A leucine in a loop of the target, a cystatin domain-containing protein from Hexamita inflata, lay where the heavy chain (HC) and light chain (LC) of an antibody Fv met, touched by the third CDR of each. All structures here were predictions, and every effect on binding was computed from them rather than measured.

Target: MLFLLYSTQMVGGFTERSLDSIDPKIMSLVSDYMLNTVKQKDFKITSVQSQVVAGINFKFTVEFGGKRAILVVFRSLSQQIEVSSYTELNDEM

Starting Fv: VH: EVQLVESGGGLVQPGGSLRLSCATSGYTSSYIDIHWMRQAPGKGLEWVAGINLDNGATSHNQRFMDRFTISVDKSTSTAYMQMNSLRAEDTAVYYCARIDIDIDSPEPFKFDVWGQGTLVTVSS VL: DIQMTQSPSSLSASVGDRVTITCRASQDISKGLNWYQQKPGKAPKLLIYYADRLESGVPSRFSGSGSGTDYTLTISSLQPEDFATYYCQQLYTRRLTFGQGTKVEIK

Predicted complex (target, then binder):
């Protein structure tokens, strides 16, 4: 059961991306989500990866307050964007 | 010119299995998605699943996830759909369709290339 | 999942008629919608993408319009080769869905 709570929905095909290459609208969505949903105005993006299938998943690794989290933004085939998941990481995993 | 060729359809008994193939040709510098759609006799189109030929990533319609598995052979540019535990309601023409995805493009993507379809009949 | 509802399910028309087909989404899909034509025994053929963009090689009598939840395919002057079934498809989400189809028949 706990196995299903981690990034198991995202299998294979991720490629590292430069933050400078990411659409500003996606970067704004990440910032808005961190501020308004996670309640963290101070955070650092340490990596972003992309995965192409039925659109594009952008997998952000973020750090704040000694924690790490994975935030996924999906861009659809029609170019619509949304946050599709947010998962905080822990050392036991 | 981009082309798609499905194969592997046929007659199978309930509970049986089939593997469908979708071979594509034509060069592209984009990521290539192959999607399976199906159409039961006299009915409309239904999306089944998609796979990216370049990275093997998959997207599934939850209705089929427990019985249908998709895979790719990148060296032959061929996608496969393994269909297990087949039922009468799985009787349909199965189409593959291709979409080229340029991750840097701001333009909408489209299914502009379809195969001819392969018929799967599930009957006693 | 986003449900796509086409209207009408079928229609009868004569050559030269103006034909309109509508597609309603269960939520805003922001023009993330394609239209297809399918003739018996053939694969679907893309006509319109992103609600209103004509695919290369498609005759200009076909046009699309709409926004939000309501979309329309129009054939300005129906030709004999246009008797077919038409489908809309949303591409707004990862889980792609089609409308149930509209059959256009000769009167």
């Amino acid at each position: 059961m706990l196995f299903l709570l981690y990034s198991t929905q995202m299998v294979g095909g991720f490629t590292e991306r430069s933050l400078d290459s990411i659409d500003p609208k996606i970067m704004s969505l990440v910032s808005d989500y961190m501020l308004n949903t996670v309640k963290q105005k101070d955070f650092k993006i340490t990596s972003v990866q992309s995965q192409v299938v039925a659109g594009i998943n952008f997998k952000f690794t973020v750090e704040f307050g000694g924690k790490r989290a994975i935030l996924v933004v999906f861009r659809s085939l029609s170019q619509q964007i949304e946050v599709s998941s947010y998962t905080e990481l822990n050392d036991e995993m | 010119e981009v082309q798609l060729v499905e194969s592997g359809g046929g007659l199978v008994q309930p509970g049986g299995s089939l593997r469908l193939s979708c071979a594509t040709s034509g060069y592209t510098s984009s990521y290539i998605d192959i999607h399976w759609m199906r159409q039961a006799p006299g009915k409309g189109l239904e999306w089944v699943a998609g796979i990216n030929l370049d990275n093997g990533a998959t997207s599934h319609n939850q209705r089929f996830m427990d019985r249908f598995t998709i895979s790719v052979d990148k060296s032959t540019s061929t996608a496969y759909m393994q269909m297990n535990s087949l039922r009468a309601e799985d009787t349909a023409v199965y189409y593959c369709a291709r979409i080229d995805i340029d991750i840097d493009s701001p333009e909408p993507f489209k299914f502009d290339v379809w195969g001819q379809g392969t018929l799967v009949t599930v009957s006693s | 999942d986003i449900q796509m509802t086409q209207s009408p399910s079928s229609l009868s028309a004569s050559v030269g008629d103006r034909v309109t087909i509508t597609c309603r989404a269960s939520q805003d899909i922001s023009k993330g919608l394609n239209w297809y034509q399918q003739k018996p025994g053939k694969a679907p053929k893309l006509l319109i993408y992103y609600a209103d963009r004509l695919e290369s090689g498609v005759p200009s009598r076909f046009s699309g319009s709409g926004s939000g939840t309501d979309y329309t395919l129009t054939i300005s002057s129906l030709q004999p080769e246009d008797f077919a079934t038409y489908y809309c498809q949303q591409l707004y989400t990862r889980r792609l869905t089609f409308g149930q189809g509209t059959k256009v028949e000769i009167k």

Numbering is sequential along each chain, and residues without an HC or LC label are the target's. That leucine, Leu77, belonged to the Phe74–Gln80 segment, while CDR-H1 and CDR-H2 engaged a second loop around Val53 and Ala54.

The first variant was HC Thr58Leu + HC Asp112Ser. HC Thr58 in CDR-H2 only grazed Val53, and HC Asp112 in CDR-H3 had no stable contact. In predicted binding, the variant was improved, and it became the incumbent, the design to build on. Neither new side chain added a contact, although HC Ile103 now packed against Val52. Any benefit was probably indirect and could not be assigned to either substitution.

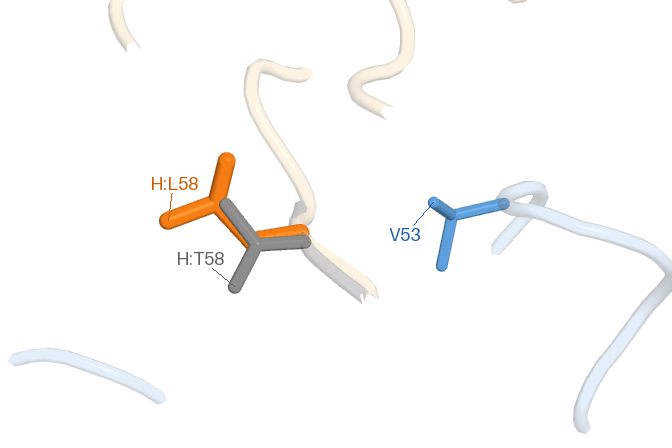
HC Thr58Leu beside Val53, with the old side chain gray, the new one orange and the target blue. Dashes in these pictures mark polar contacts in a single prediction; the discussion ignores those that don't recur across predictions.

LC Gly32Glu replaced a CDR-L1 glycine that brushed Ser78. Under this substitution, predicted affinity moved sharply downward. The complex could not be modelled reliably, so no new contacts could be read. A long, charged side chain may not have fitted so close to the Leu77 loop.

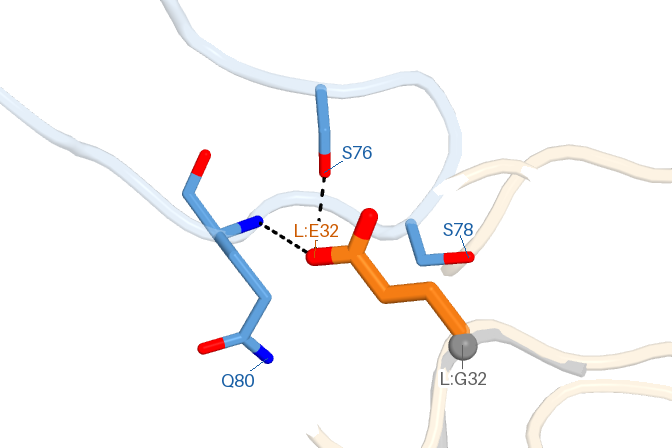
LC Gly32Glu with Ser76, Ser78 and Gln80.

In LC Tyr50Phe + LC Leu96Phe, the original tyrosine rested on Ser78 and the leucine on Leu77. The pair worsened modelled binding. LC Phe96 reached Ala54 as well as Leu77, but LC Phe50 hardly met Ser78, and LC Leu91 lost its backbone-to-backbone hydrogen bond to that serine. Either the missing hydroxyl or the bulkier ring could have unsettled the loop.

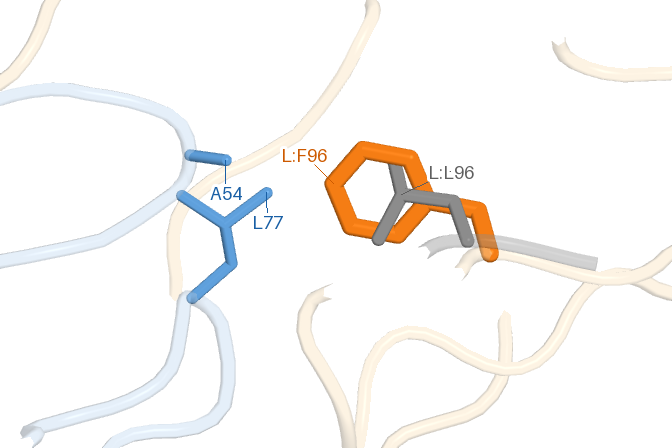
LC Leu96Phe with Ala54 and Leu77.

LC Leu91Gly altered a CDR-L3 residue whose side chain touched Leu77 while its backbone hydrogen-bonded to Ser78. Benchmarked against the incumbent, it ranked about equally for predicted binding and was not kept. The glycine retained the Ser78 bonds and added one to Ser76. Leu77 lost packing from this position and HC Ile101, while HC Phe109 gained Ile56. The leucine side chain therefore seemed dispensable.

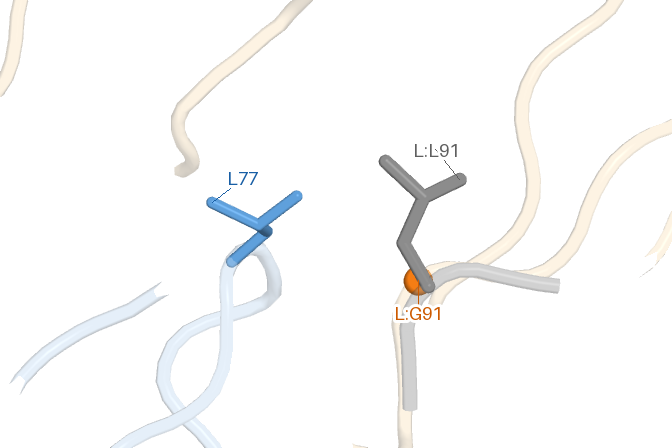
LC Leu91Gly beside Leu77.

HC Tyr31Asp + HC Ile99Tyr changed residues that lay against Val52 and Leu77, respectively. The computed direction for binding was steeply downward. HC Asp31 scarcely reached Val52. HC Tyr99 still met Leu77, but HC Ile101 came away from Ile56 and Leu77, and HC Ile103 from Val52, despite gains elsewhere. A carboxylate covers a valine poorly, and the new ring may have crowded the CDR-H3 isoleucines.

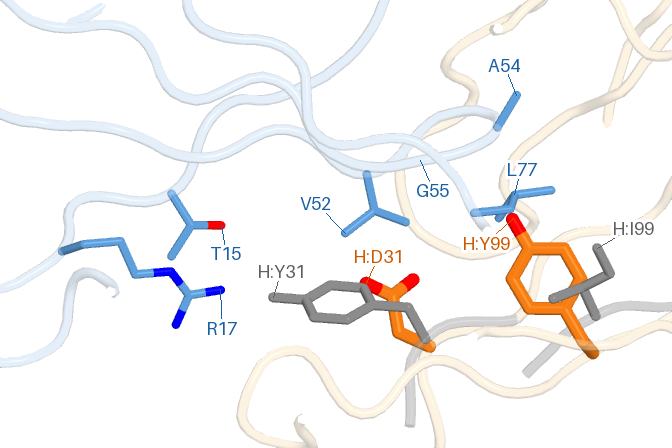
HC Ile99Tyr and HC Tyr31Asp with target residues including Val52, Ala54 and Leu77.

Next came HC Ser105Arg + LC Tyr50Gly. The serine's backbone bonded to Gln79, and the tyrosine covered Ser78. Binding was predicted to be impaired. HC Arg105 preserved the backbone bond, but LC Gly50 made no lasting contact. LC Leu91 lost its main-chain pairing with Ser78 and LC Tyr92 its bond to Ser76, though LC Ser30 gained one to Gln80. Both variants lacking LC Tyr50 had thus loosened around Ser78, suggesting a supporting role, though neither isolated it.

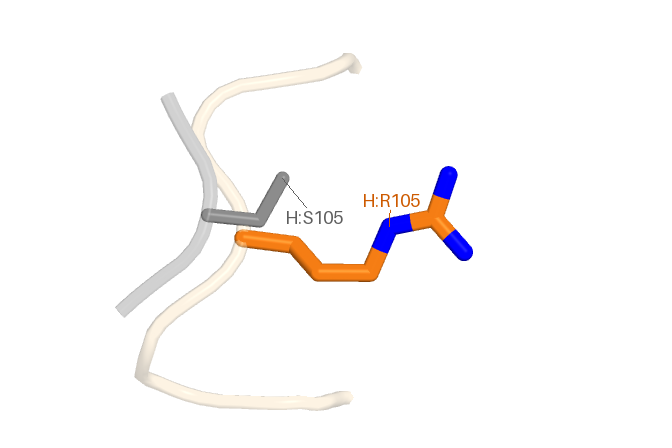
HC Ser105Arg, with no target residue near enough to draw.

LC Leu91Asp put a carboxylate in place of the leucine that touched Leu77 and bonded through its backbone to Ser78. With this substitution, modelled affinity moved upward, and the variant became the incumbent. The aspartate still packed against Leu77 and kept a backbone hydrogen bond to Ser78, though not the main-chain pairing. The gain belonged to this substitution alone, but the contacts did not explain it.

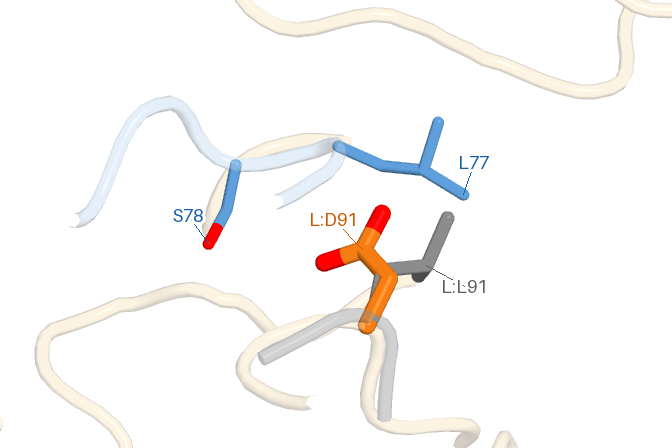
LC Leu91Asp with Leu77 and Ser78.

HC His35Met + HC Pro108Tyr replaced a histidine against Ala54 and a proline that skimmed Leu77, Ser78 and Gln79. Together they greatly worsened predicted binding. The methionine kept Ala54 and the tyrosine settled on Ser78 and Gln79, but HC Ser105 lost its Gln79 bond and LC Leu96 left Leu77. Exchanging a rigid proline for a large ring may have reshaped CDR-H3, although losing the histidine could also have mattered.

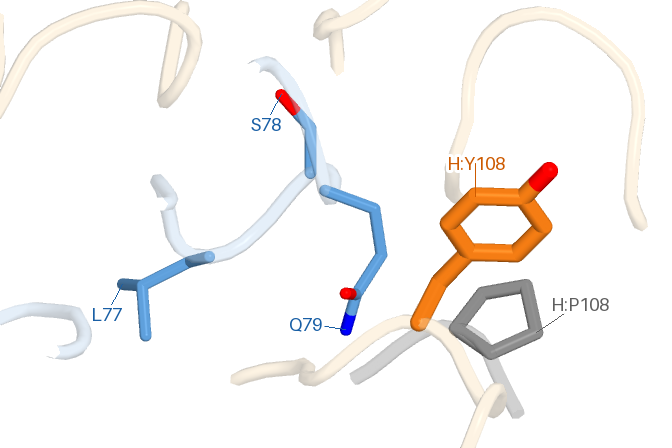
HC Pro108Tyr with Leu77, Ser78 and Gln79.

In HC Asp33Asn + HC Ser59Trp, the aspartate had packed against Val53 and hydrogen-bonded to the Ala54 backbone, while the serine lightly touched both residues. Against the incumbent, this variant ranked far lower for computed binding. HC Asn33 bonded to the Val53 backbone instead, HC Trp59 spread across Val52 to Ala54, and the pose shifted. The LC gained hydrogen bonds, but HC Asn52 and HC Asn55 lost contacts with Val52, and HC Ala57 with Gln51. Added bulk or altered hydrogen bonding probably pulled CDR-H2 out of register.

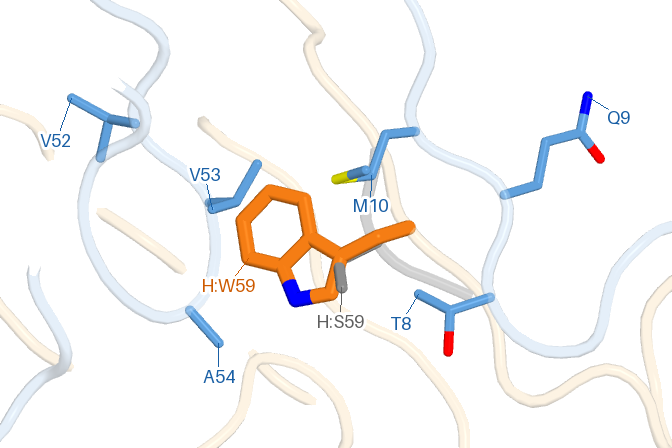
HC Ser59Trp with target residues including Val52, Val53 and Ala54, the old binder laid onto the new pose.

HC Glu107Gln + LC Tyr92Asp involved residues whose backbones bonded to Gln79 and Ser76, respectively, with the tyrosine also lying against Gln80. Predicted binding showed no clear movement, and the incumbent stayed. HC Gln107 kept its bond, as suits a main-chain interaction. LC Asp92 made only glancing contacts and LC Asp91 lost its Ser78 bond, losses that were apparently tolerated or offset.

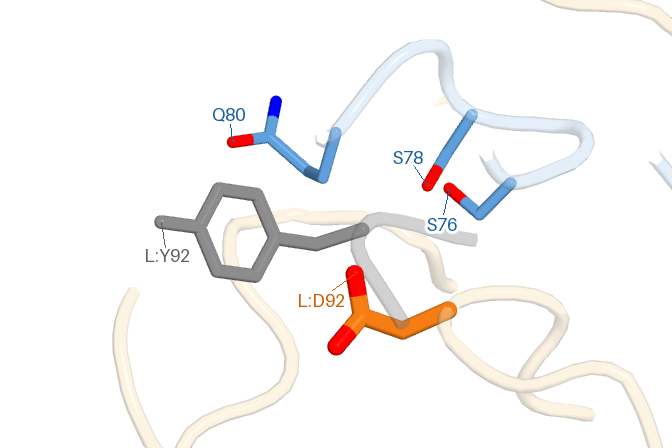
LC Tyr92Asp with Ser76, Ser78 and Gln80.

HC Ala57Leu + LC Ser30Lys enlarged an alanine seated on Gln51 and Val53 and a serine at the fringe of Gln80. In modelled binding, the variant was severely impaired. The leucine added Gly12, the lysine engaged Gln80, and LC Arg94 reached Val53 and Ala54, but LC Asp91 and LC Tyr92 lost their backbone bonds to Ser78 and Ser76. CDR-L3 may have been displaced, yet the preceding variant had lost those bonds without penalty, so the size of the drop remained unexplained.

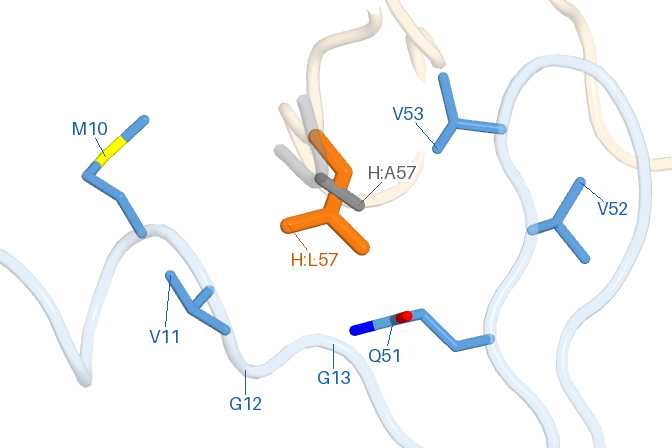
HC Ala57Leu with target residues including Gly12, Gln51 and Val53.

HC Asp33Glu + HC Ile99Ser lengthened the acid that held Val53 and Ala54 and shortened a side chain lying on Leu77. Under this pair, expected affinity fell a long way. No dependable pose emerged. Plausibly the longer acid misplaced a hydrogen bond, the serine removed nonpolar cover from Leu77, or both.

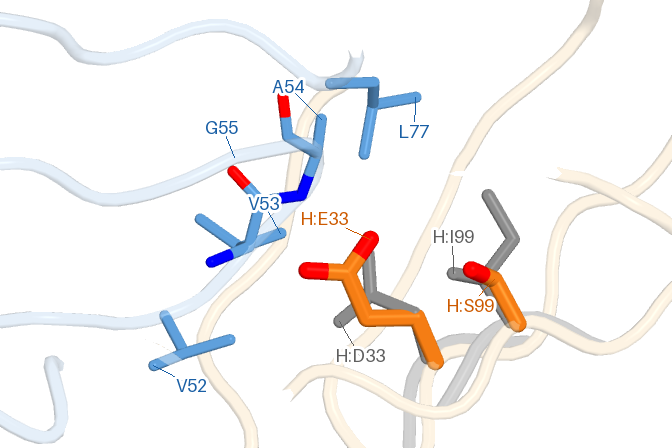
HC Asp33Glu and HC Ile99Ser laid onto the earlier pose, with Val52 to Gly55 and Leu77.

HC Pro108Val + LC Gly32Glu changed the proline bordering Leu77 to Gln79 and the glycine bordering Ser78. The combination made computed binding much worse. Again the Fv could not be placed with confidence. The glutamate had done as much alone in an earlier background, so little could be inferred about the valine.

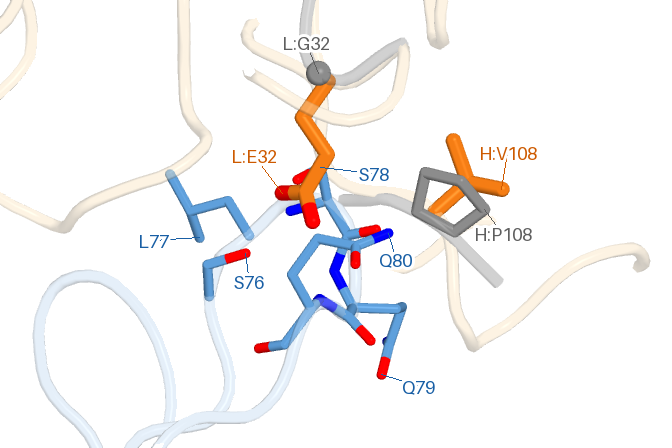
LC Gly32Glu and HC Pro108Val laid onto the earlier pose, with Ser76 to Gln80.

HC Lys110Tyr exchanged a CDR-H3 residue with no persistent target contact. It ranked about level with the incumbent for predicted binding and was not adopted. The tyrosine likewise stayed off the target, which probably explained the indifference, although LC Asp91 lost its Ser78 bond and LC Leu96 its Leu77 contact.

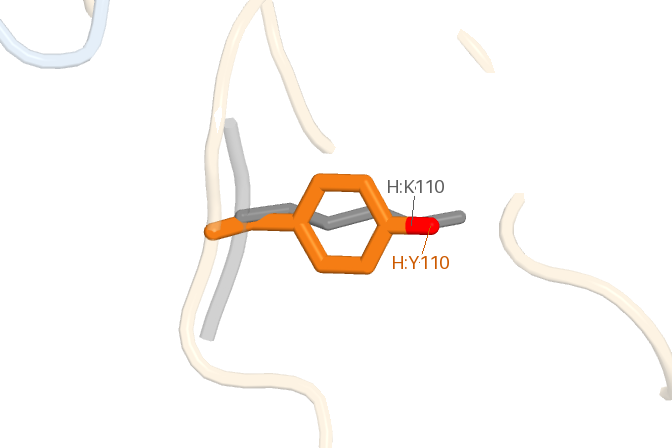
HC Lys110Tyr, with no target residue within drawing range.

In HC Ser59Glu + LC Tyr92Ser, the old serine grazed Val53 and Ala54, while the tyrosine leaned on Gln80 and bonded through its backbone to Ser76. The direction of predicted binding was upward, making this the incumbent. HC Glu59 packed against Ala54. LC Ser92 kept the Ser76 bond but released Gln80, which now bonded to the LC Ser30 backbone. Longer reach at Ala54 or less bulk near Gln80 could each have helped.

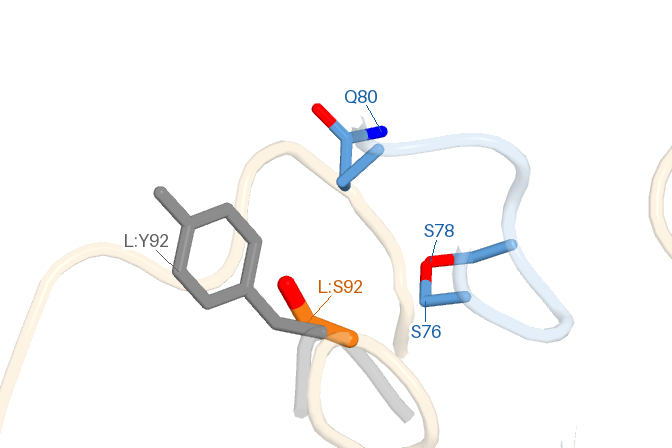
LC Tyr92Ser with Ser76, Ser78 and Gln80.

HC Asn52Val + HC Ile103Asp followed. The asparagine touched target Val52 and bonded to its backbone; the isoleucine touched Val52 and Phe58, with its own backbone bonded to Arg75. Modelled binding was impaired. HC Asp103 formed a salt bridge with Arg17 and traded Phe58 for Ile56. The new valine kept the packing but could not supply the hydrogen bond, while HC Asp33 lost Val53 and Ala54, and HC Asn55 lost Gly13. The salt bridge seemingly did not make up for this weakened network.

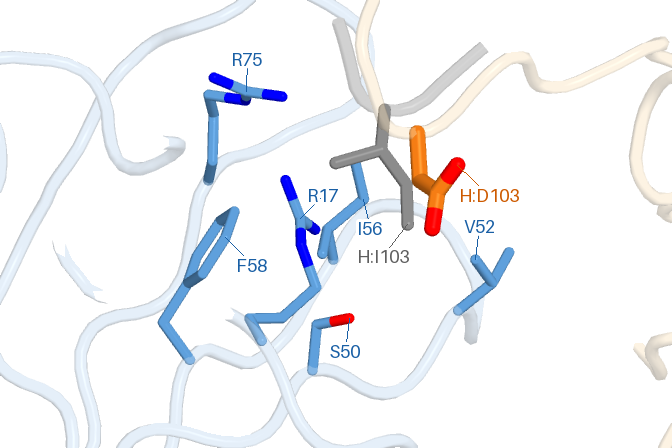
HC Ile103Asp with target residues including Arg17, Val52, Ile56, Phe58 and Arg75.

HC Ala57Met + HC Leu58Val altered the alanine on Gln51 and Val53 and its neighbour, which just reached Val53. Computed affinity did not move appreciably, and the incumbent stood. The methionine extended to Gly12 and Gly13, while the valine remained peripheral. A larger, flexible side chain apparently fitted at HC position 57, though the extra contact brought no evident benefit.

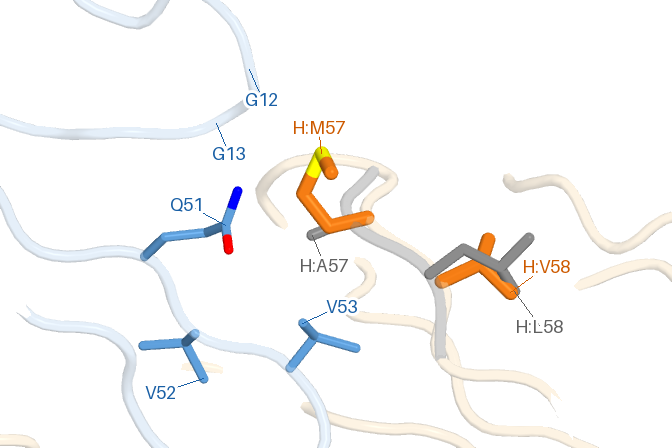
HC Ala57Met and HC Leu58Val with Gly12, Gly13 and Gln51 to Val53.

HC Pro106Ser replaced a CDR-H3 proline in faint contact with Gln79. It left predicted binding essentially alone and was not carried forward. The serine was just as marginal, suggesting that the loop did not depend on this ring.

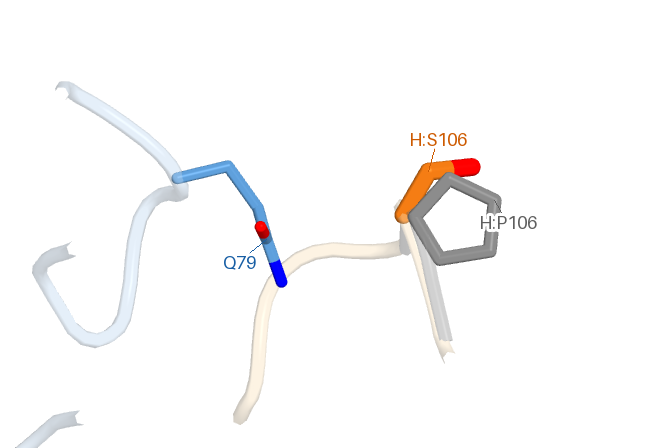
HC Pro106Ser beside Gln79.

The best design overall carried HC Thr58Leu + HC Ser59Glu + HC Asp112Ser + LC Leu91Asp + LC Tyr92Ser. It ranked far above the start for predicted binding, with a confidently modelled interface.

Final Fv: VH: EVQLVESGGGLVQPGGSLRLSCATSGYTSSYIDIHWMRQAPGKGLEWVAGINLDNGALEHNQRFMDRFTISVDKSTSTAYMQMNSLRAEDTAVYYCARIDIDIDSPEPFKFSVWGQGTLVTVSS VL: DIQMTQSPSSLSASVGDRVTITCRASQDISKGLNWYQQKPGKAPKLLIYYADRLESGVPSRFSGSGSGTDYTLTISSLQPEDFATYYCQQDSTRRLTFGQGTKVEIK

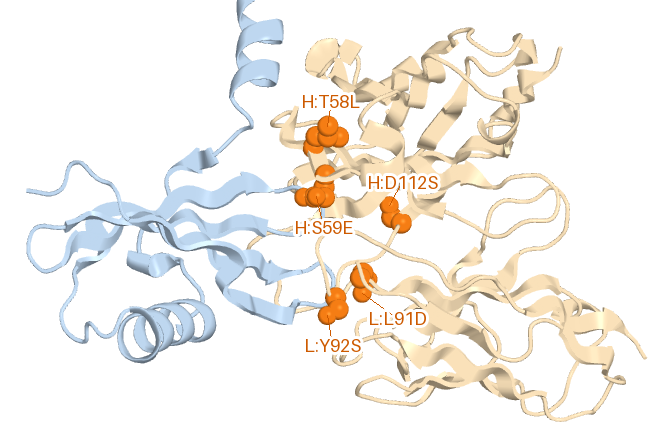
The whole final complex, with the target pale blue, the binder pale orange and side chains that differ from the start as orange spheres.

The predictions favored keeping the core and adjusting its surroundings. Nonpolar side chains at HC Ile99, HC Ile101, HC Phe109 and LC Leu96 enclosed Leu77, while HC Tyr31 and HC Ile103 covered Val52. The backbone from Val52 to Ala54 suited short polar partners: HC Asp33, HC Asn52 and HC Asn55. Arg75 to Gln80 was held largely by the binder's backbone, with LC Tyr50 against Ser78. Aspartate at LC 91 was the only gain shown in isolation; leucine at HC 58 with serine at HC 112, and glutamate at HC 59 with serine at LC 92, were favored as pairs.

The clearest thing to avoid was glutamate in place of LC Gly32. On the evidence of paired substitutions only, the predictions also disfavored replacing HC Asp33, HC Asn52, HC Ile99, HC Pro108 or LC Tyr50. They preferred an undisturbed fit around both target loops to extra contacts from bulky side chains.